# An antibody Fv against a Rhodococcus ANTAR domain-containing protein

A leucine stood out from a helix of the target, the ANTAR domain-containing protein of Rhodococcus sp. NBC_00297, and met a cluster of aromatic side chains on an antibody Fv. An isoleucine and a glutamate flanked it in the sequence, and a short loop bearing an aspartate led into the helix. All structures and outcomes described here were computed, and none was measured.

Target sequence: MSQHQPADSPDDTKQAARLRSALDHRRIEAMAVGIVMVIDDVGILEATARIAADAQRQGMDIHALAATICHTRIYP

Starting Fv: VH: EVQLVESGGGLVKPGGSLKLSCAASGFTFSDYWMSWVRQSPEKRLEWVATIFQDGNIKYYPDSVKGRFTISRDNAKNTLYLQMSSLRSDDTAIYYCTRTTPKTSGFDYWGQGTILTVSS VL: DIVVTQSPKFMSTSAGDRVSITCKARQDVKKNLNWYQQKPGQSPKLLIYRASNRFTGVPDRFTGSGSGTDFTLTISSVQSEDVADYFCQQDYNVPLTFGAGTKLELK

The two are predicted to dock like this:
């Protein structure tokens, strides 16, 4: 007679989903930084700062701007 | 006159924790990136952390990631480095440095504060 | 990690001599290379940023050159106050990395 083991808790599944979403956001932001580094011919810190400053100036979420940069491969 | 004054260094046992402070004056602190750079007893320089103006963007090398936290209080013109899980190879002089967006170099350095991690 | 390698590690020279210190990056860092001077008992000071720009107050005898992977710091006429350790550092990508340093002494 085998003993039934409990399934993973719903809280563990939600935490895994939150971690995956956070990693996806960091990946998209890192890609956007790399694009700006190439387009603007600047190092990683300055590229990051330019994206952050543009997001603030436009009133945009920084992730939304990073996603736009990744999709268009164009930095305004 | 730009001034950066570090404090909080000392002797700590392996596995211990310590928080460094850096008091900044002579410039608009909230307009600048700030960094920590350390120098080993062998004189090797190592970048430790950088924090952007509003404190929301931080970069670390793998050697300290997860053990060190850079932070800033713009109302107090103060930069911090919280260190935990300290190891003997963290022994160094810790410098507070200013980073300018125009150069990306470390343009001003404090006098440093000494951390010794030893049994 | 983008390793930067300095040579020579040690240099003994005479006042008035022209000296050159090289820095080689393992990867293309464009012009994102800085030079620092550290005099005995002092904190480092920025000399050159973005390969070739002298920082405020740096004498004309200090010249930075190069791009990509090969960079040079030249002191056209060494003075006694130039006795120091010299470090290159790339800031193209994280982790930011320093060379091991070059110690300049006078004979």
């Amino acid at each position: 007679m085998s003993q039934h083991q409990p399934a993973d808790s719903p809280d563990d599944t939600k935490q895994a989903a939150r971690l995956r979403s956070a990693l996806d956001h960091r990946r998209i932001e890192a890609m956007a930084v790399g694009i700006v580094m190439v387009i603007d011919d600047v190092g990683i810190l300055e590229a990051t700062a330019r994206i952050a400053a543009d997001a603030q100036r436009q009133g945009m979420d920084i992730h939304a701007l990073a996603a736009t940069i990744c999709h268009t491969r164009i930095y305004p | 006159e730009v001034q950066l004054v570090e404090s909080g260094g000392g002797l700590v046992k392996p596995g211990g924790s310590l928080k460094l402070s850096c008091a900044a004056s002579g410039f608009t602190f909230s307009d600048y990136w700030m960094s920590w750079v350390r120098q080993s007893p062998e004189k090797r320089l190592e970048w430790v952390a950088t924090i952007f103006q509003d404190g929301n963007i931080k970069y670390y090398p793998d050697s300290v990631k997860g053990r060190f936290t850079i932070s800033r209080d713009n109302a107090k013109n103060t930069l911090y480095l919280q260190m935990s899980s300290l190891r003997s190879d963290d022994t160094a002089i810790y410098y507070c440095t200013r980073t300018t967006p125009k150069t990306s170099g470390f343009d001003y350095w404090g006098q440093g504060t000494i951390l010794t991690v030893s049994s | 990690d983008i390793v930067v390698t300095q040579s020579p590690k040690f240099m003994s020279t005479s006042a008035g001599d022209r000296v050159s210190i090289t820095c080689k990056a393992r990867q293309d860092v464009k012009k994102n290379l800085n030079w620092y001077q550290q005099k005995p008992g002092q904190s480092p000071k920025l000399l050159i940023y973005r390969a070739s720009n002298r920082f405020t107050g740096v004498p004309d005898r200090f010249t930075g050159s190069g791009s990509g992977t090969d960079f040079t710091l030249t002191i056209s006429s060494v003075q006694s106050e130039d006795v120091a350790d010299y470090f290159c550092q790339q800031d193209y990508n994280v982790p930011l990395t320093f060379g091991a340093g070059t110690k300049l002494e006078l004979k």

Residues are numbered sequentially along each chain, without an antibody numbering scheme. Binder residues carry the label VH or VL, and unlabelled residue numbers belong to the target.

In the starting model, the leucine, L45, lay against VH W33, VH F52 and VH Y59, while VH I57 touched T48. VL Y92 rested on M37 and G43 and shared a main-chain hydrogen bond with I44, which also contacted VL V94. This design was the first running best.

## 1. VH Y59F + VH T100S + VL D91Y

VH Y59, in CDR-H2, had touched I44, L45 and T48 and hydrogen-bonded to T48. VH T100, in CDR-H3, had no lasting contact, and VL D91, in CDR-L3, only grazed G43 and I44.

The mutant was superior by the score and became the running best, carrying all three substitutions forward. VH F59 stayed against L45 and T48 without the hydrogen bond, and VH T50 and VL L96 joined the packing around L45. Contacts at the other substituted positions were unchanged. Better enclosure of the leucine may have helped, but this mutant alone could not apportion the credit.

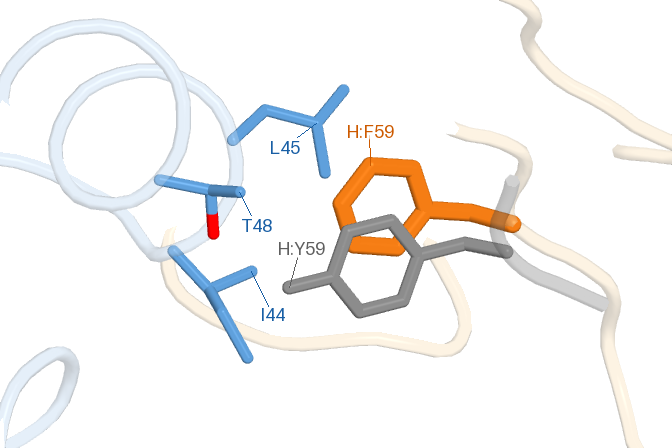
VH Y59F is shown near I44, L45 and T48, with the old side chain gray, the new one orange and target residues blue. Throughout, dashed lines are the polar contacts of just the one model drawn; the text counts only contacts that most of the models share.

## 2. VH F59Y

This substitution returned a hydroxyl to the ring lying against L45 and T48. By the score, the mutant was inferior to the running best. The hydrogen bond to T48 came back, while VH T50 lost touch with L45. The comparison isolated a preference for phenylalanine, perhaps because the hydrogen bond did not repay the cost of taking the hydroxyl out of water.

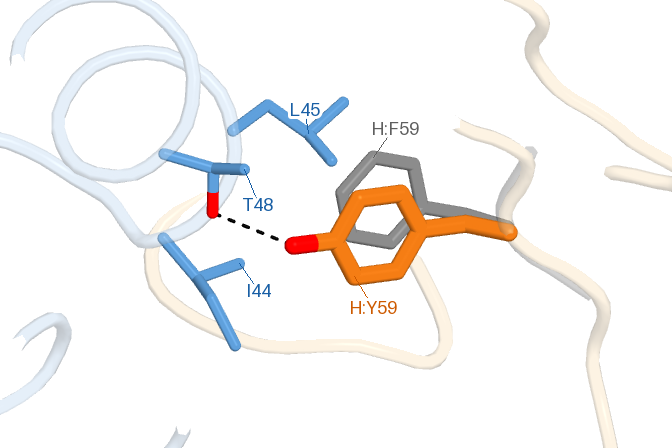
VH F59Y is shown with target residues I44, L45 and T48.

## 3. VL K30N

The CDR-L1 lysine that leaned on D41 became a shorter, neutral asparagine. The score was essentially unchanged, and the running best kept its lysine. VL N30 hydrogen-bonded to D41, while VL Y92 lost contact with V42, so the gains and losses may have cancelled.

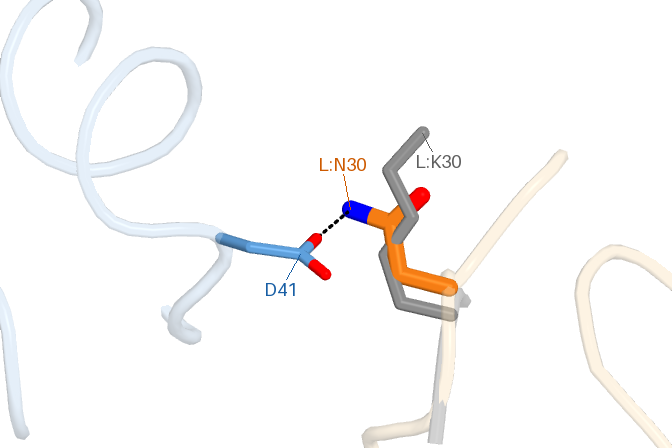
VL K30N is shown beside target residue D41.

## 4. VH T99V + VL N32R + VL F55Y

Neither VH T99 in CDR-H3 nor VL F55 in CDR-L2 had a persistent target contact. VL N32, in CDR-L1, brushed D41, V42 and G43.

This mutant proved far inferior by the score and could not be placed reliably on the target. Arginine may have been too large for the space beside the loop, although there were no dependable contacts to test that idea or to separate the substitutions.

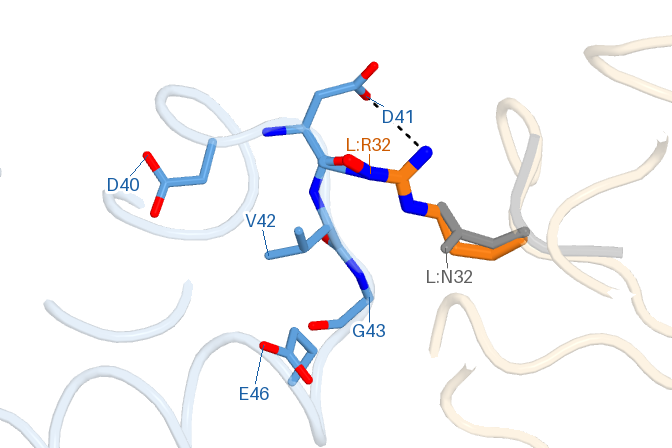
VL N32R is shown with target residues D40, D41, V42, G43 and E46.

## 5. VL N93F

An aromatic ring replaced a CDR-L3 asparagine that had only skimmed I44. The result was superior by the score, and the substitution entered the running best.

The phenylalanine itself still made only slight contact with I44. Elsewhere, VL N32 gained a hydrogen bond to the D41 backbone and settled against V42, while VL L96 left L45. The benefit was probably indirect, with the ring helping to position the VL loops against the target loop.

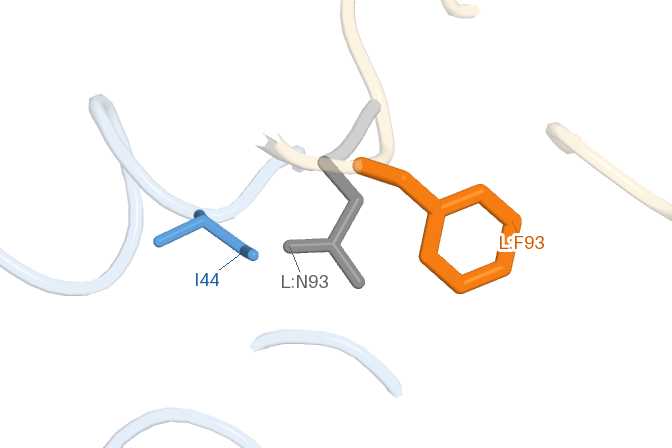
VL N93F is shown beside target residue I44.

## 6. VH F59T + VH S104T + VL V94L

VH F59 had covered L45 and T48, VH S104 in CDR-H3 had grazed E46, and VL V94 in CDR-L3 had rested on I44. The score judged the combination inferior.

VL L94 reached L45 as well as I44, but VH T59 retained only L45, and VH T104 had no regular partner. Losing the ring over T48 plausibly outweighed the leucine's longer reach.

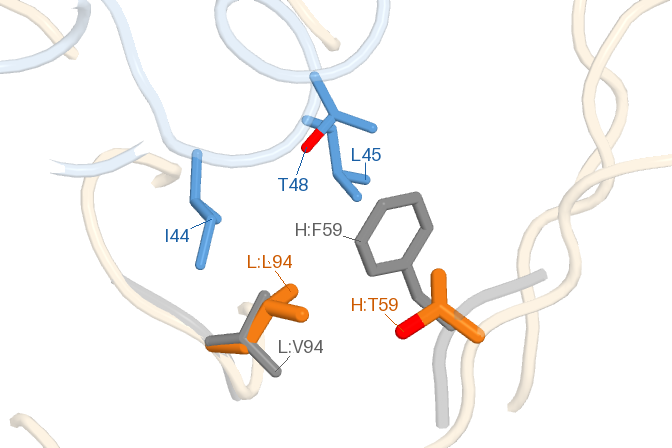
VL V94L and VH F59T are shown with target residues I44, L45 and T48.

## 7. VL K30H + VL Y91H + VL Y92M

VL K30 had touched D41, and VL Y91 had lightly met G43 and I44. In CDR-L3, VL Y92 had spanned M37, V42 and G43, with hydrogen bonds to the backbones of M37 and I44.

The mutant came out inferior by the score. VL H30 hydrogen-bonded to D41, and VL F93 and VL L96 gained packing, but VL M92 kept only its packing on M37 and the main-chain bond to I44. VL N32 also lost its hold on D41 and V42. Poorer coverage of the target loop was a likely cost.

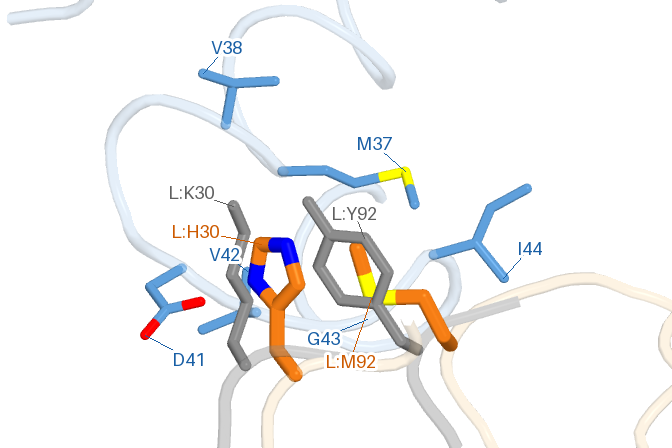
VL Y92M and VL K30H are shown with target residues M37, V38 and D41 through I44.

## 8. VH F59V + VL K30Y + VL Y91Q

These substitutions replaced the ring on L45 and T48, the lysine on D41 and the tyrosine at the fringe of G43 and I44. By the score, the mutant was inferior by a wide margin.

VH V59 and VH I57 no longer reached T48, VH F52 left L45, and VL Y30 scarcely met D41. VL N32 lost its backbone hydrogen bond. A new salt bridge from VL R50 to D41 and a hydrogen bond from VH S104 to E46 apparently could not make up for looser packing on the helix.

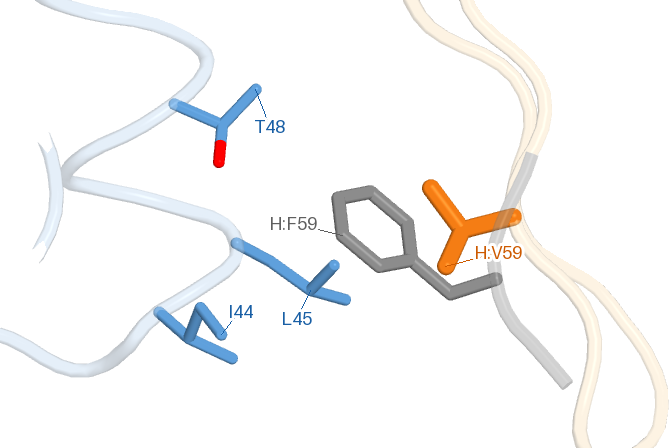
VH F59V is shown with target residues I44, L45 and T48.

## 9. VH F59Y + VL R50H + VL F93L

VH F59 had lain on L45 and T48, VL R50 in CDR-L2 had formed a salt bridge with E46, and VL F93 had brushed I44. The combination was far inferior by the score.

VH Y59 hydrogen-bonded to T48 and VL L93 reached M37, but the shorter, mostly neutral histidine lost the salt bridge. VL K30 and VL N32 also gave up their loop contacts. These losses probably added to the cost already seen for tyrosine at VH position 59.

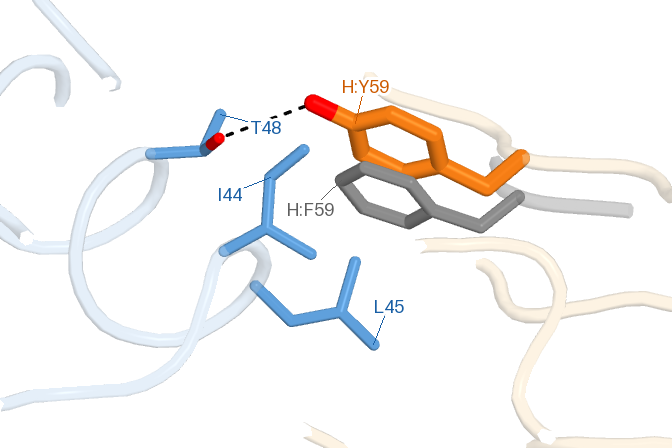
VH F59Y is shown near target residues I44, L45 and T48.

## 10. VH T50L + VH F52Y + VL Y92R

In CDR-H2, VH T50 had touched L45, and VH F52 had covered L45, T48 and A49. VL Y92 had lain across M37, V42 and G43. An inferior score left the running best in place.

The mutant had nevertheless gained polar contacts: VH Y52 hydrogen-bonded to the L45 backbone, and VL R92 added a salt bridge to D41 and a bond to the V42 backbone. VH L50 still touched L45. However, VL R92 did not pack against V42 or G43, and VL K30 and VL N32 lost their loop contacts. Close fit to the loop may have mattered more than added polar pairing.

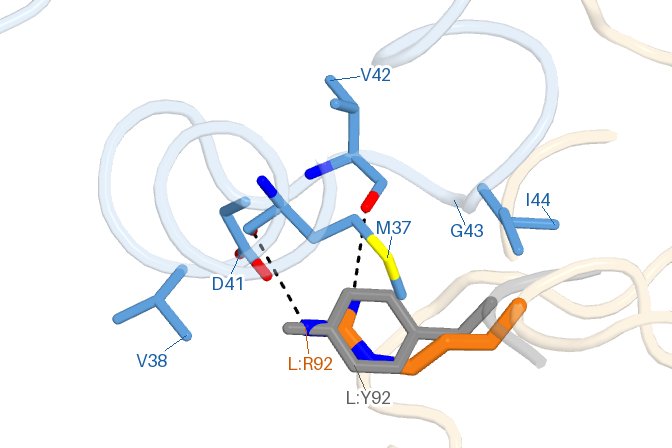
VL Y92R is shown with target residues M37, V38 and D41 through I44.

## 11. VL F93V

A small, branched valine replaced the ring that grazed I44. This mutant was inferior by the score. The valine made only glancing contact with M37 and I44, and although VL L96 regained L45, VL N32 lost D41 and V42, and VL Y92 left G43. That pattern supported the inference that phenylalanine worked by positioning nearby residues.

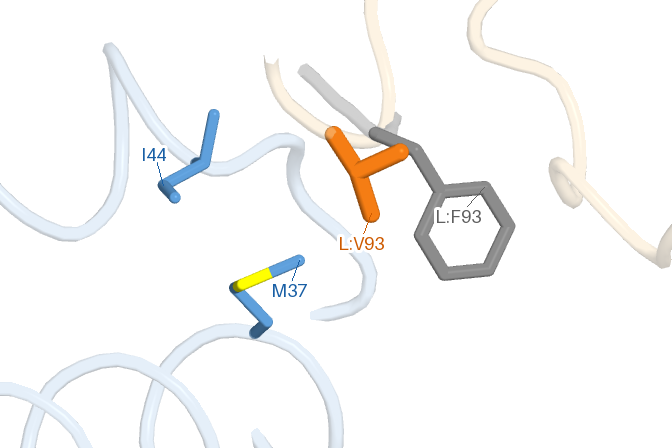
VL F93V is shown with target residues M37 and I44.

## 12. VH F59R + VH S104I + VL K30N

Beforehand, VH F59 had contacted L45 and T48, VH S104 had just reached E46, and VL K30 had leaned on D41. The score placed the mutant far below the running best.

VH I104 packed against E46, VL N30 hydrogen-bonded to D41, and VL V94 and VL L96 reached L45. Yet VH R59 lost T48, and VL N32 released the loop. A charged group beside the nonpolar L45 may have contributed to the decline.

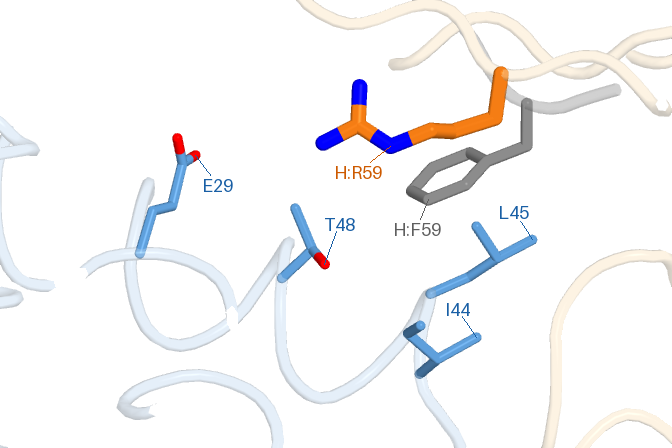
VH F59R is shown with target residues E29, I44, L45 and T48.

## 13. VL L33M + VL Y91D + VL F93N

VL L33, in CDR-L1, had no stable target contact. The other substitutions restored starting residues in place of rings that skimmed I44 and, for VL Y91, G43.

By the score, this partial reversion was inferior. Direct contacts at the substituted positions stayed the same, but VL N32 lost its grip on D41 and V42. The same loss had accompanied leucine and valine at VL position 93, again suggesting a supporting role for the ring.

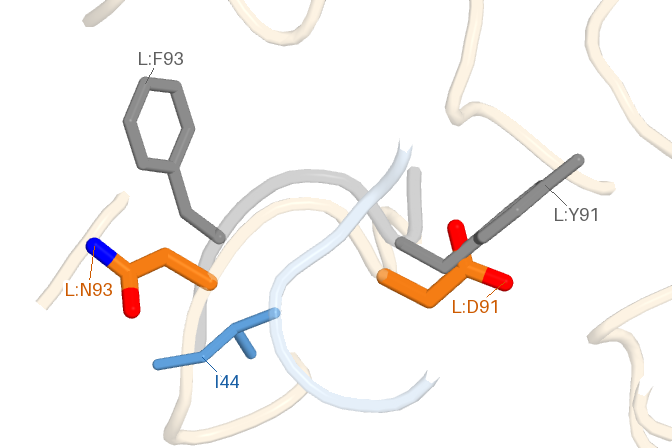
VL Y91D and VL F93N are shown beside target residue I44.

## 14. VH F59L

Leucine kept the side chain facing L45 and T48 nonpolar while removing its ring. The mutant was far inferior by the score, and no trustworthy binding arrangement emerged. Hydrophobicity alone seemed insufficient, and the flat aromatic shape probably mattered, though no contacts were available to explain so large a drop.

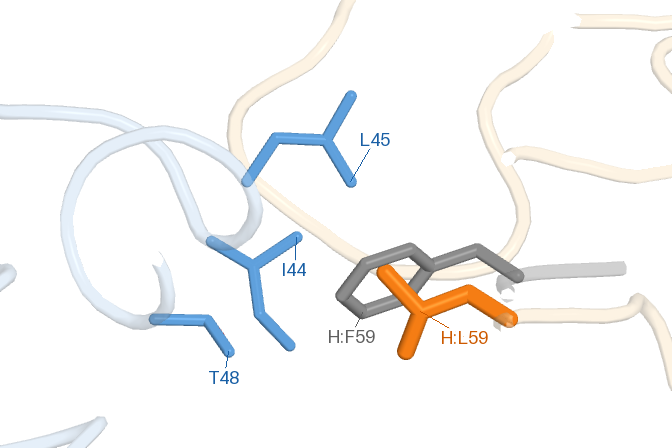
VH F59L is shown with target residues I44, L45 and T48.

## 15. VH F59Y + VL Y91R + VL Y92F

VH F59 had covered L45 and T48, and VL Y91 had grazed G43 and I44. VL Y92 had packed along M37, V42 and G43 while hydrogen-bonding to the M37 and I44 backbones. Together, the substitutions gave a greatly inferior score.

VL R91 formed a salt bridge with E46 as VL R50 lost its own. VL F92 lacked the bond to M37 and the contact with G43, and VH Y59 traded packing on T48 for a hydrogen bond. VH S104 engaged E46, and VL N32 bonded to the D41 side chain instead of its backbone. The new polar contacts seemed largely to replace existing interactions.

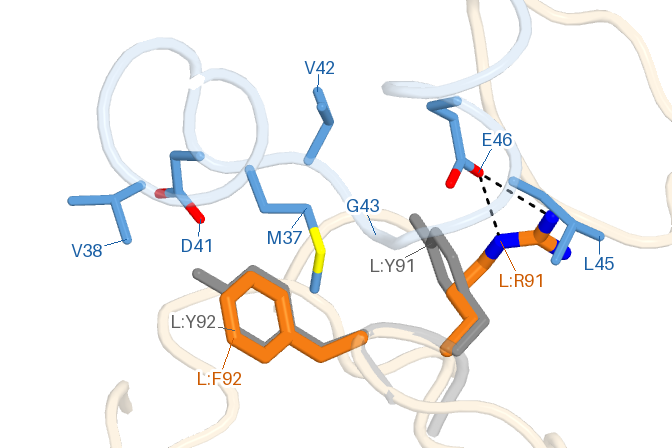
VL Y92F and VL Y91R are shown with target residues M37, V38, D41, V42, G43, L45 and E46.

## 16. VH T50E

Glutamate replaced the small, neutral threonine against L45. This substitution alone made the mutant far inferior by the score. VH E50 still touched L45, and VH S104 gained a hydrogen bond to E46, so the contacts did not explain the result. Burying a carboxylate beside a leucine, near an already acidic surface, was a plausible penalty.

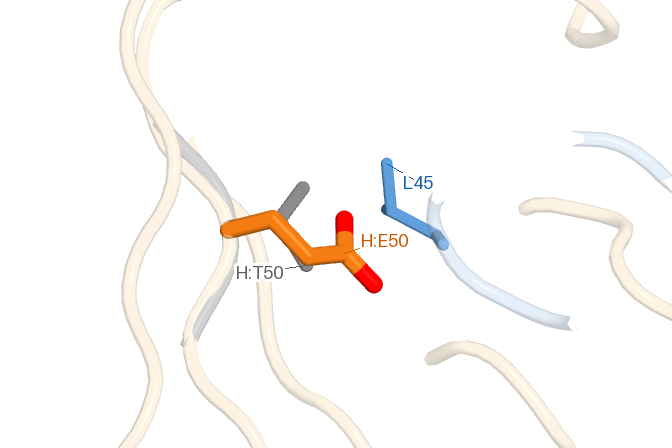
VH T50E is shown beside target residue L45.

## 17. VH F52W + VH F59Y + VL N32R

Both phenylalanines had packed against L45 and T48, with VH F52 also reaching A49. VL N32 had touched V42 and hydrogen-bonded to the D41 backbone.

Far inferior by the score, the mutant yielded no credible model of the complex. Every substitution added bulk, so crowding was a possible cause. The other mutant containing VL N32R had behaved similarly, but neither isolated that substitution.

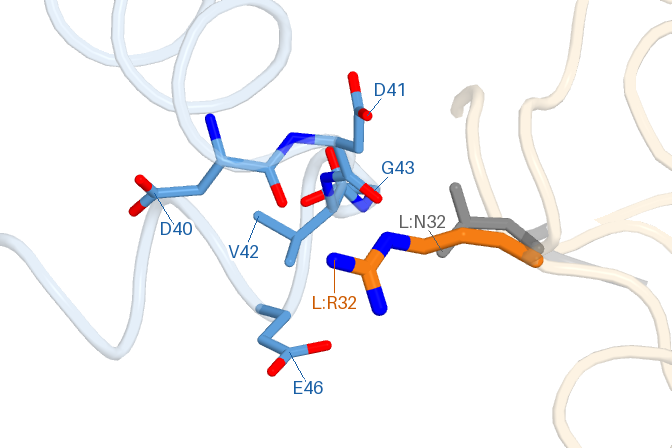
VL N32R is shown laid onto the earlier design's pose, with target residues D40, D41, V42, G43 and E46.

## The resulting design and the target's preferences

The overall best was mutant 5, which carried VH Y59F + VH T100S + VL D91Y + VL N93F. It was far superior to the starting design by the score, and its interface was predicted with moderate confidence.

Final Fv: VH: EVQLVESGGGLVKPGGSLKLSCAASGFTFSDYWMSWVRQSPEKRLEWVATIFQDGNIKFYPDSVKGRFTISRDNAKNTLYLQMSSLRSDDTAIYYCTRTSPKTSGFDYWGQGTILTVSS VL: DIVVTQSPKFMSTSAGDRVSITCKARQDVKKNLNWYQQKPGQSPKLLIYRASNRFTGVPDRFTGSGSGTDFTLTISSVQSEDVADYFCQQYYFVPLTFGAGTKLELK

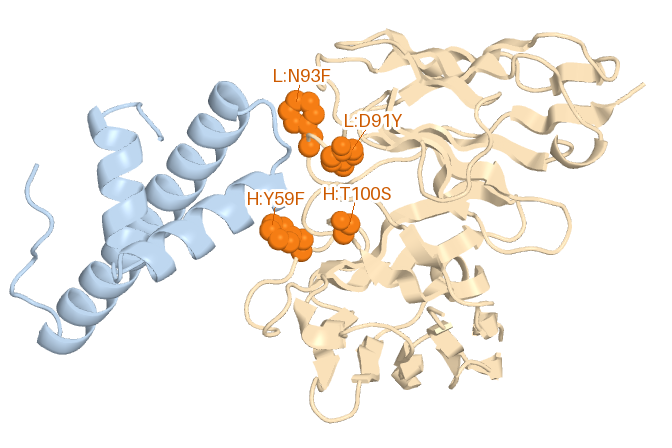
The whole final complex is shown with the target pale blue, the binder pale orange and side chains that differ from the start as orange spheres.

On the target helix, the predictions favored a largely aromatic enclosure of L45, T48 and A49, built from VH W33, VH T50, VH F52, VH I57 and VH F59. Single substitutions supported phenylalanine over tyrosine or leucine at VH position 59, and neutral threonine over glutamate at VH position 50. VH W33 and VH I57 were never varied.

Across M37 and the neighboring loop, the favored design used the ring and hydroxyl of VL Y92 and the compact amide of VL N32, apparently supported by aromatic VL F93. VL V94 supplied a nonpolar contact for I44, and VL R50 a positive partner for E46. Of these VL preferences, only that for phenylalanine was tested alone. VL position 30 accepted either lysine or asparagine beside D41.

The predictions argued against placing charge beside L45, removing the ring at VH position 59 or VL position 93 and, less certainly, putting arginine at VL position 32. They generally favored close packing on the helix and loop over extra hydrogen bonds or salt bridges gained at its expense.